Side-chain recognition between a minibinder and an ArsR-type helix-turn-helix protein

The target was an HTH arsR-type domain-containing protein from a Thermoproteota archaeon, possibly a single domain of it: MNVDLLTEIMRGRGQKYRILLLAAEREVSREDVASSFGITVQAAGKELKELREMFLLEERARPNRKVYGLTELGKTVVESVRSAEQRISSEMRDKAMKIAERRLNELEARIRLAHERAEKMRKLGRDCSAVIREIERMKRERDILLRRMGKMGLRR

The starting design was a 63-residue minibinder: SEEESERRFRAFAFEFFRVHFPEEVDAAERADGPDFEEFFEDLALPVFLGDDPRFDRFRRRFR

Predicted structure:
């Protein structure tokens, strides 16, 4: 798969990709694209010309209007972008989980050290209420992180 | 090469987020355009790890 081609398709908020998705549903004119994306007819025509020059769209003969539809290559590209989106999302989710696990371990270590500090202060007769408040703050952060990690693992 | 493959992956990942979260990417670009680590920490992590309901449809689609 050519990632550079897919990147070009998605460039600029994915307008080319969205045009290809629209063309997958029905044949499109410059006016259809302009209306759908809130751009000028001239800008829409330029995007359609570029997609035709990339061999992703082809002109189709219709009475009284010029329309574009997906080529077989265009259909393949749409499927390839969808597949790449799934792979990218999966890889980013895996990276996010690893970072979350690292942060959780660090947070739990800090909580253990704070408990040890509070115990030392108590044995010396010192006020440890500030340390206890810190522990409670860290435990709330831990619970939030655990909930987020659970949501990443939940099935629907 | 592995370095070129990584560079292409990063470029596609950023454009992928531009498609799904254009306003958030625009905000990040105004802050002097992130390198990949800043992009991931500031934009991608809140999407994957957060509770914001704005991202629920995305998380369901791209589990």
């Amino acid at each position: 798969m050519n990632v550079d081609l897919l990147t070009e398709i998605m460039r600029g908020r994915g307008q080319k990709y969205r045009i290809l998705l629209l063309a997958a549903e029905r044949e499109v004119s410059r006016e259809d694209v302009a209306s759908s994306f809130g751009i000028t007819v001239q800008a829409a025509g330029k995007e359609l010309k570029e997609l035709r020059e990339m061999f992703l769209l082809e002109e189709r003969a219709r009475p009284n209007r010029k329309v574009y539809g997906l080529t077989e290559l265009g259909k393949t590209v749409v499927e390839s972008v969808r597949s790449a989106e799934q792979r990218i999302s999966s890889e980013m989710r895996d990276k996010a989980m690893k970072i979350a696990e690292r942060r959780l371990n660090e947070l739990e270590a800090r909580i253990r050290l704070a408990h040890e500090r509070a115990e030392k202060m108590r044995k010396l007769g010192r006020d440890c209420s500030a340390v206890i408040r810190e522990i409670e703050r860290m435990k709330r952060e831990r619970d939030i992180l655990l909930r987020r990690m659970g949501k990443m693992g939940l099935r629907r | 090469s592995e370095e070129e493959s990584e560079r292409r992956f990063r470029a596609f990942a950023f454009e992928f987020f531009r498609v799904h979260f254009p306003e958030e990417v625009d905000a990040a670009e105004r802050a002097d355009g992130p390198d990949f680590e800043e992009f991931f920490e500031d934009l991608a992590l809140p999407v994957f790890l957060g509770d914001d309901p704005r991202f629920d449809r995305f998380r369901r689609r791209f589990r």

The site was mostly helical. The binder's first helix lay against target L6, T7, M10, A84 and I88, while its third helix covered target M92 and A96 and reached toward R148 and M152. All structures and effects on binding described here were computed predictions, not measurements.

The first mutant changed F to K at position 12 and F to L at position 16. F12 had touched target L6, T7, M10, A84 and I88, and F16 had touched target M10, E85 and I88. The mutant was probably a far weaker binder than the starting design, and neither mutation was kept. No reliable complex emerged. Burying a charge among nonpolar groups was a plausible cause, although the loss of the second ring may also have mattered.

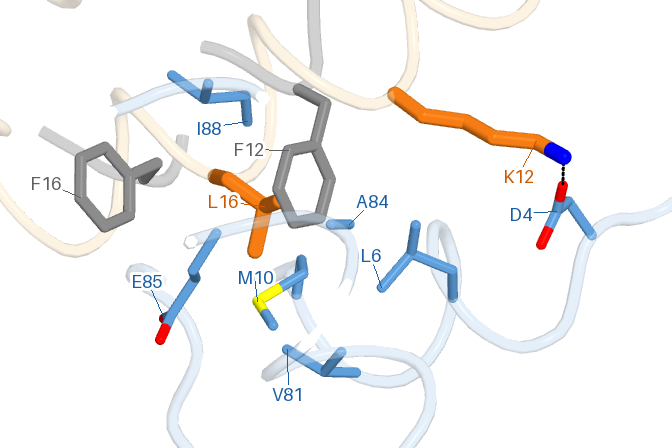
Positions 12 (F to K) and 16 (F to L) near target L6, M10, A84 and I88, with old side chains gray, new ones orange and target residues blue. These views use one predicted model apiece and draw its polar contacts as dashes; the text counts only contacts that most of the models share.

The next mutation was F to Y at position 9, where the ring had rested on target I88. Predicted recognition improved, and this became the best design so far. Y9 still met I88, lay against target R87 and formed a hydrogen bond to target E91. The hydroxyl probably suited this border between nonpolar and charged surface.

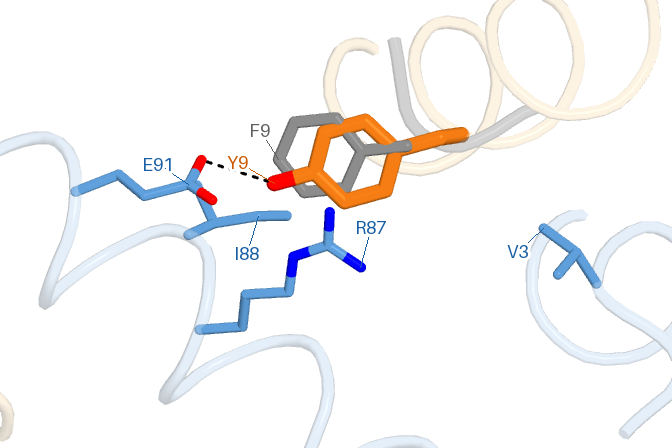
F to Y at position 9 near target R87, I88 and E91, with the old binder superimposed on the new pose.

E to S at position 3 was then combined with F to Y at position 48. E3 had no persistent target contact, whereas F48 touched target M92, R93, A96 and M152. Introducing the pair was predicted to lower binding sharply, and it was discarded. The mutant had no dependable pose, so contacts could not show which mutation was responsible.

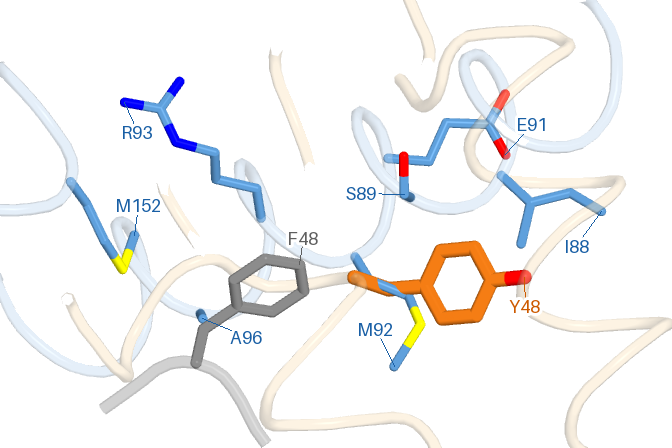
F to Y at position 48 near target M92, R93, A96 and M152, with the mutant superimposed on the earlier pose.

Another mutant paired F to Y at position 48 with P to E at position 46, a third-helix residue without lasting target contacts. It was expected to bind more tightly than the best design so far, and both mutations were carried forward. Y48 kept the phenylalanine's neighbours, and E46 stayed clear of the target. Removing a proline may have steadied the helix, although this was not tested alone. Tyrosine was evidently tolerable at 48, which cast suspicion on S3 in the preceding mutant.

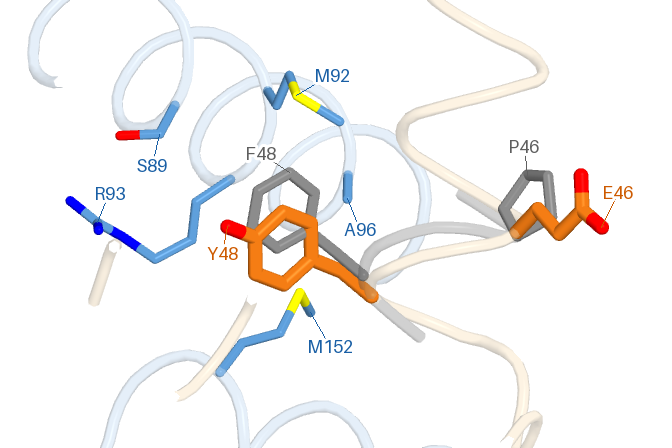
F to Y at position 48 and P to E at position 46, with target M92, R93, A96 and M152.

Next came E to V at position 15 and V to D at position 47. E15 had lain against target M10 and R11, and V47 against target M92. The best guess was that these mutations greatly weakened binding, and they were dropped. No convincing complex was found. Aspartate was presumably a poor partner for methionine, and valine may have been too short to replace E15.

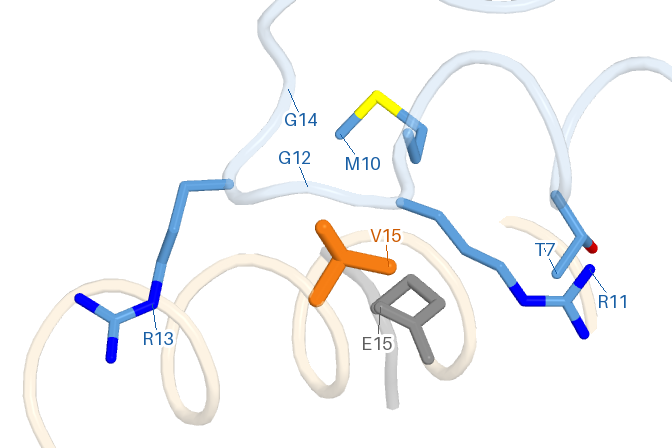
E to V at position 15 near target M10 and R11, with the mutant superimposed on the earlier pose.

V to L at position 47, again beside target M92, was tried with L to E at position 49. L49 had touched target A100 and M152, with a backbone hydrogen bond to target R148. This mutant was probably a much weaker binder and was set aside. L47 still met M92, but E49 only grazed R148. The likelier fault was a carboxylate that left the nonpolar patch uncovered.

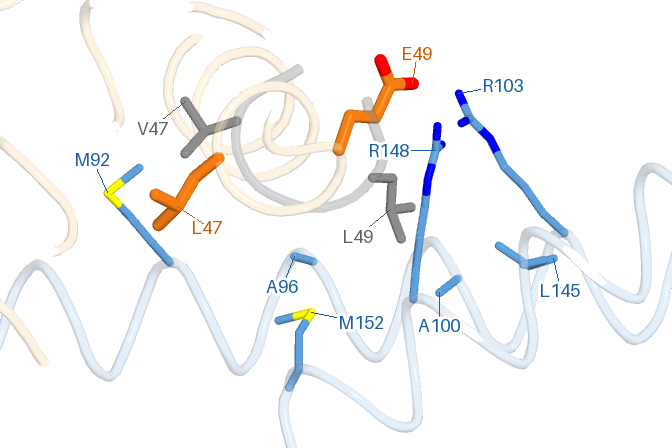
L to E at position 49 and V to L at position 47, with target M92, A100, R148 and M152.

In the first helix, F to Y at position 12 accompanied A to L at position 13. F12 had sat among target L6, M10, A84 and I88, with a backbone hydrogen bond to target T7, and A13 had touched I88. Predicted recognition was poorer, and neither mutation was retained. Both new residues kept similar neighbours, but the hydrogen bond disappeared, and binder Y9 and F17 lost contact with I88. The added bulk may have crowded this patch.

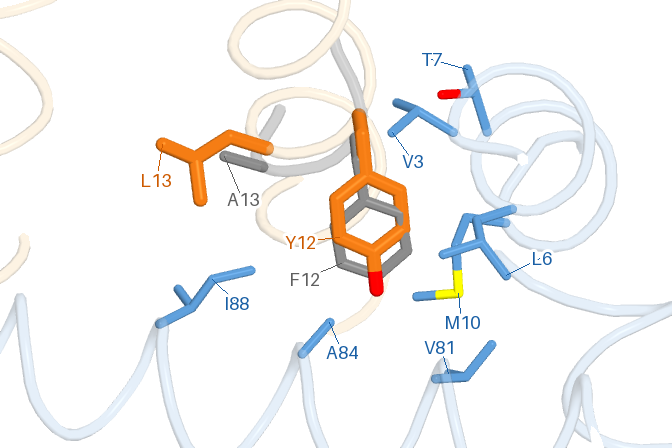
F to Y at position 12 and A to L at position 13, with target L6, T7, M10, A84 and I88.

The following mutant changed Y to R at position 9 and Y back to F at position 48. Y9 had touched target R87 and I88 and hydrogen-bonded to target E91, while Y48 had touched target M92, R93, A96 and M152. Introducing the pair was predicted to raise binding, and it became the best design so far. R9 merely brushed target V3, and F48 kept M92, R93 and M152. Elsewhere, binder H20 gained a hydrogen bond to target E85, and binder L49 reached target L145. The local contacts did not explain the gain, and neither mutation could be credited alone.

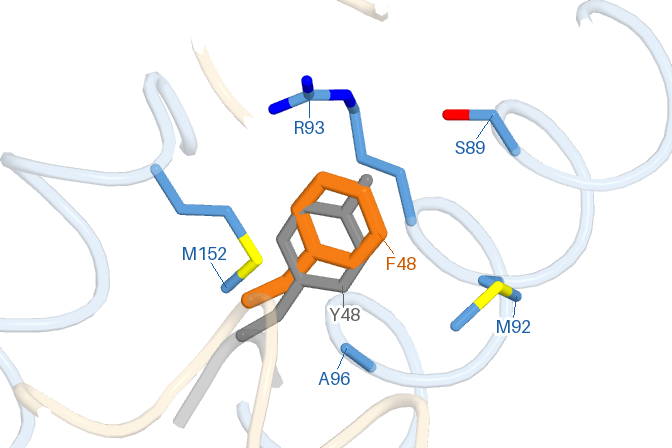
Y to F at position 48 near target M92, R93 and M152.

F to M at position 16 was combined with R to A at position 59. F16 had rested on target E85 and I88, while R59, in the fourth helix, had no regular target partner. The mutant was expected to bind far more weakly and was rejected. M16 kept both neighbours and added target M10, and A59 remained off the interface, so contacts offered little explanation. A rigid ring may have fitted better than either methionine or leucine, but neither was tested alone.

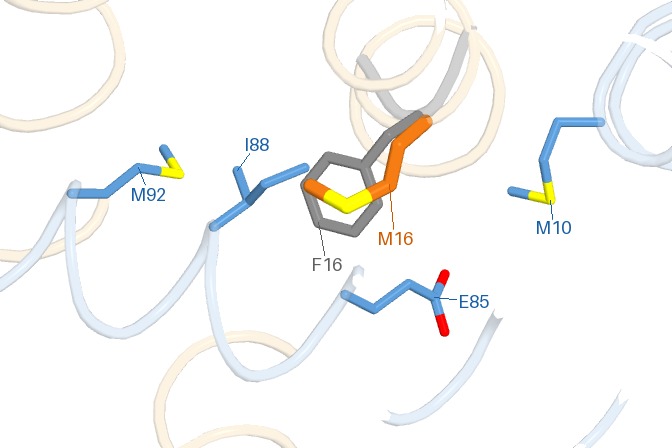
F to M at position 16 near target M10, E85 and I88.

Then came E to Y at position 15, beside target M10 and R11, and E to D at position 41, which formed a salt bridge with target K95. The pair most likely weakened binding severely and was not adopted. Yet Y15 added contact with target T7 and a hydrogen bond to R11, and D41 kept the bridge. The contacts left the loss unexplained, although tyrosine, like valine, removed a negative charge near an arginine.

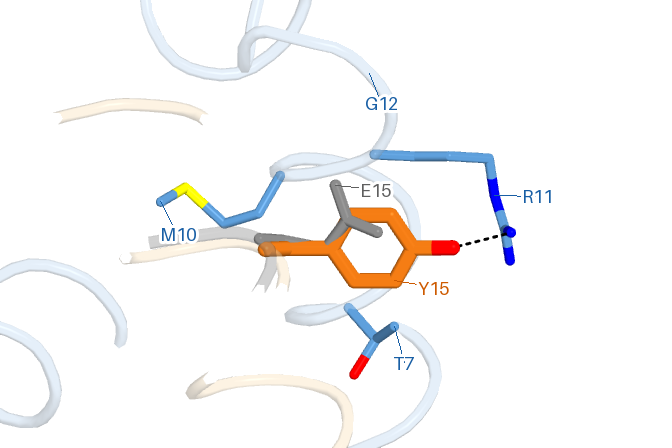
E to Y at position 15 near target T7, M10 and R11.

R to Q at position 9, which had just brushed target V3, was paired with L to F at position 49, which had touched target A100, L145, R148 and M152. The mutant was probably a weaker binder than the best design so far, which stayed in place. Q9 hydrogen-bonded to target R87, and F49 added target M149 to the leucine's neighbours. These extra contacts brought no predicted benefit, and the cause of the decline was unclear.

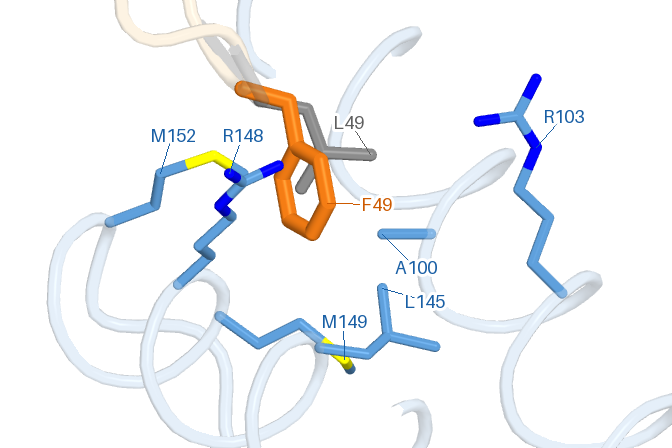
L to F at position 49 near target A100, L145, R148, M149 and M152.

F to L at position 48 was tested alone, replacing the ring that met target M92, R93 and M152. Predicted recognition was far poorer, and phenylalanine stayed. The mutant could not be placed reliably on the target. Since both phenylalanine and tyrosine had served here, the position apparently needed a broad aromatic face, which can lie well against methionine and arginine.

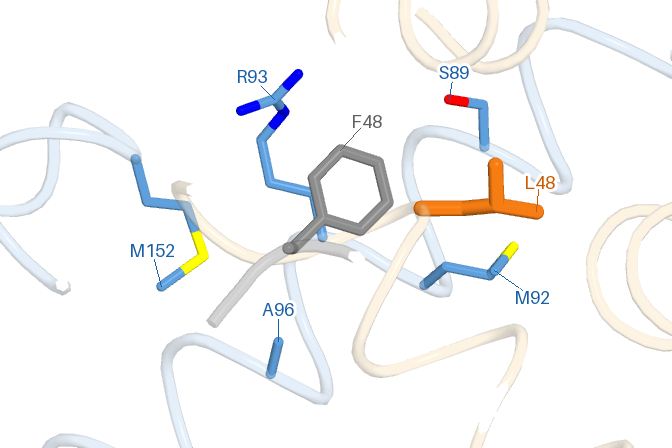
F to L at position 48 near target M92, R93 and M152, with the mutant superimposed on the earlier pose.

Another mutant changed L to A at position 49 and F to T at position 58. L49 had touched target A100, L145, R148 and M152, while F58 had only skimmed target S89. Introducing these was predicted to lower binding greatly, and both were abandoned. No trustworthy pose resulted. Alanine was probably too small to cover the patch, though losing F58 could also have disturbed the binder's fold.

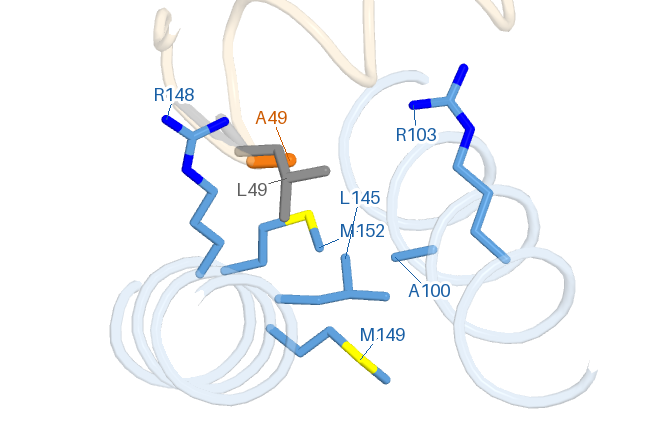
L to A at position 49 near target A100, L145, R148 and M152, with the mutant superimposed on the earlier pose.

F to I at position 12 was made on its own. The ring had sat among target L6, M10, V81, A84 and I88, with the backbone hydrogen-bonded to target T7. The mutant was expected to bind much more weakly and was not kept. I12 touched only target V3 and L6, and the hydrogen bond was gone. The shorter, branched side chain apparently could not span the pocket, despite being hydrophobic.

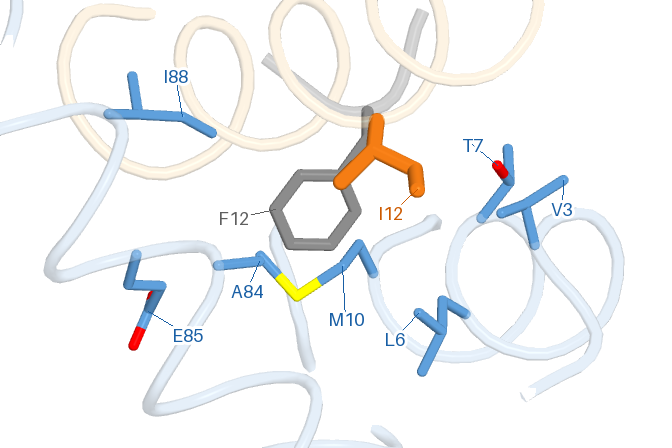
F to I at position 12 near target V3, L6, M10, A84 and I88.

E to Y at position 37 replaced a third-helix residue that formed a salt bridge with target K95. The best estimate was that it weakened binding greatly, so glutamate remained. Y37 found no stable partner, and binder F17, V47 and F48 lost contact with target I88, M92 and M152, respectively. The missing charge pair and the shifted packing probably both contributed.

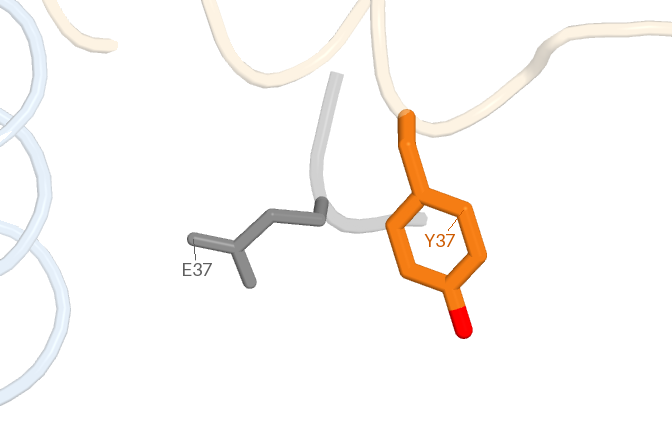
E to Y at position 37, with the old binder superimposed on the new pose and no target residue close enough to draw.

E to G at position 37, the partner of target K95, was then combined with R to Q at position 9, near target V3. This mutant was probably a weaker binder and was also passed over. Q9 touched V3 and hydrogen-bonded to target R87, while G37 made no lasting contact. The lost salt bridge may again have been costly, though the milder decline suggested that it was not tyrosine's only problem.

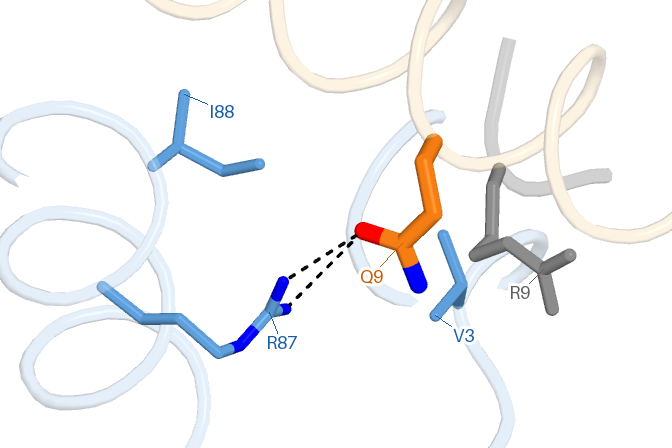
R to Q at position 9 near target V3, R87 and I88.

The best design overall differed from the start by F to R at position 9 and P to E at position 46. It had a confidently modelled interface and was predicted to bind far better than the starting design: SEEESERRRRAFAFEFFRVHFPEEVDAAERADGPDFEEFFEDLALEVFLGDDPRFDRFRRRFR

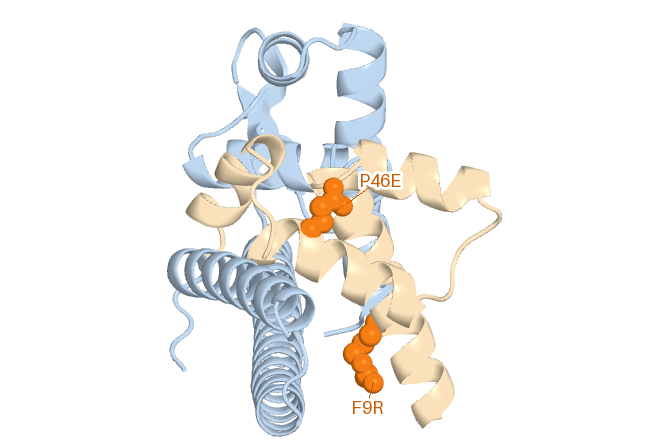
The final complex, with the target pale blue, the binder pale orange and the side chains that differ from the start as orange spheres.

The predictions favored a binder that covered the target's nonpolar patches with closely fitting side chains. The clearest preferences were for phenylalanine at binder position 12, among target L6, M10, V81, A84 and I88, and for an aromatic ring at 48, against target M92, R93 and M152. Less direct evidence supported phenylalanine at 16 against target I88, a nonpolar residue at 47 against target M92, and leucine at 49 between target A100, L145 and M152.

Around these patches, the predictions favored acidic residues near the target's basic ones, notably binder E37 beside target K95 and, less certainly, E15 beside target R11. Binder position 9 accepted tyrosine or arginine, and glutamate in place of proline at 46 accompanied a predicted gain. They argued against charges on the nonpolar patches, against trading the key rings for aliphatic side chains, and against assuming that extra contacts meant tighter binding.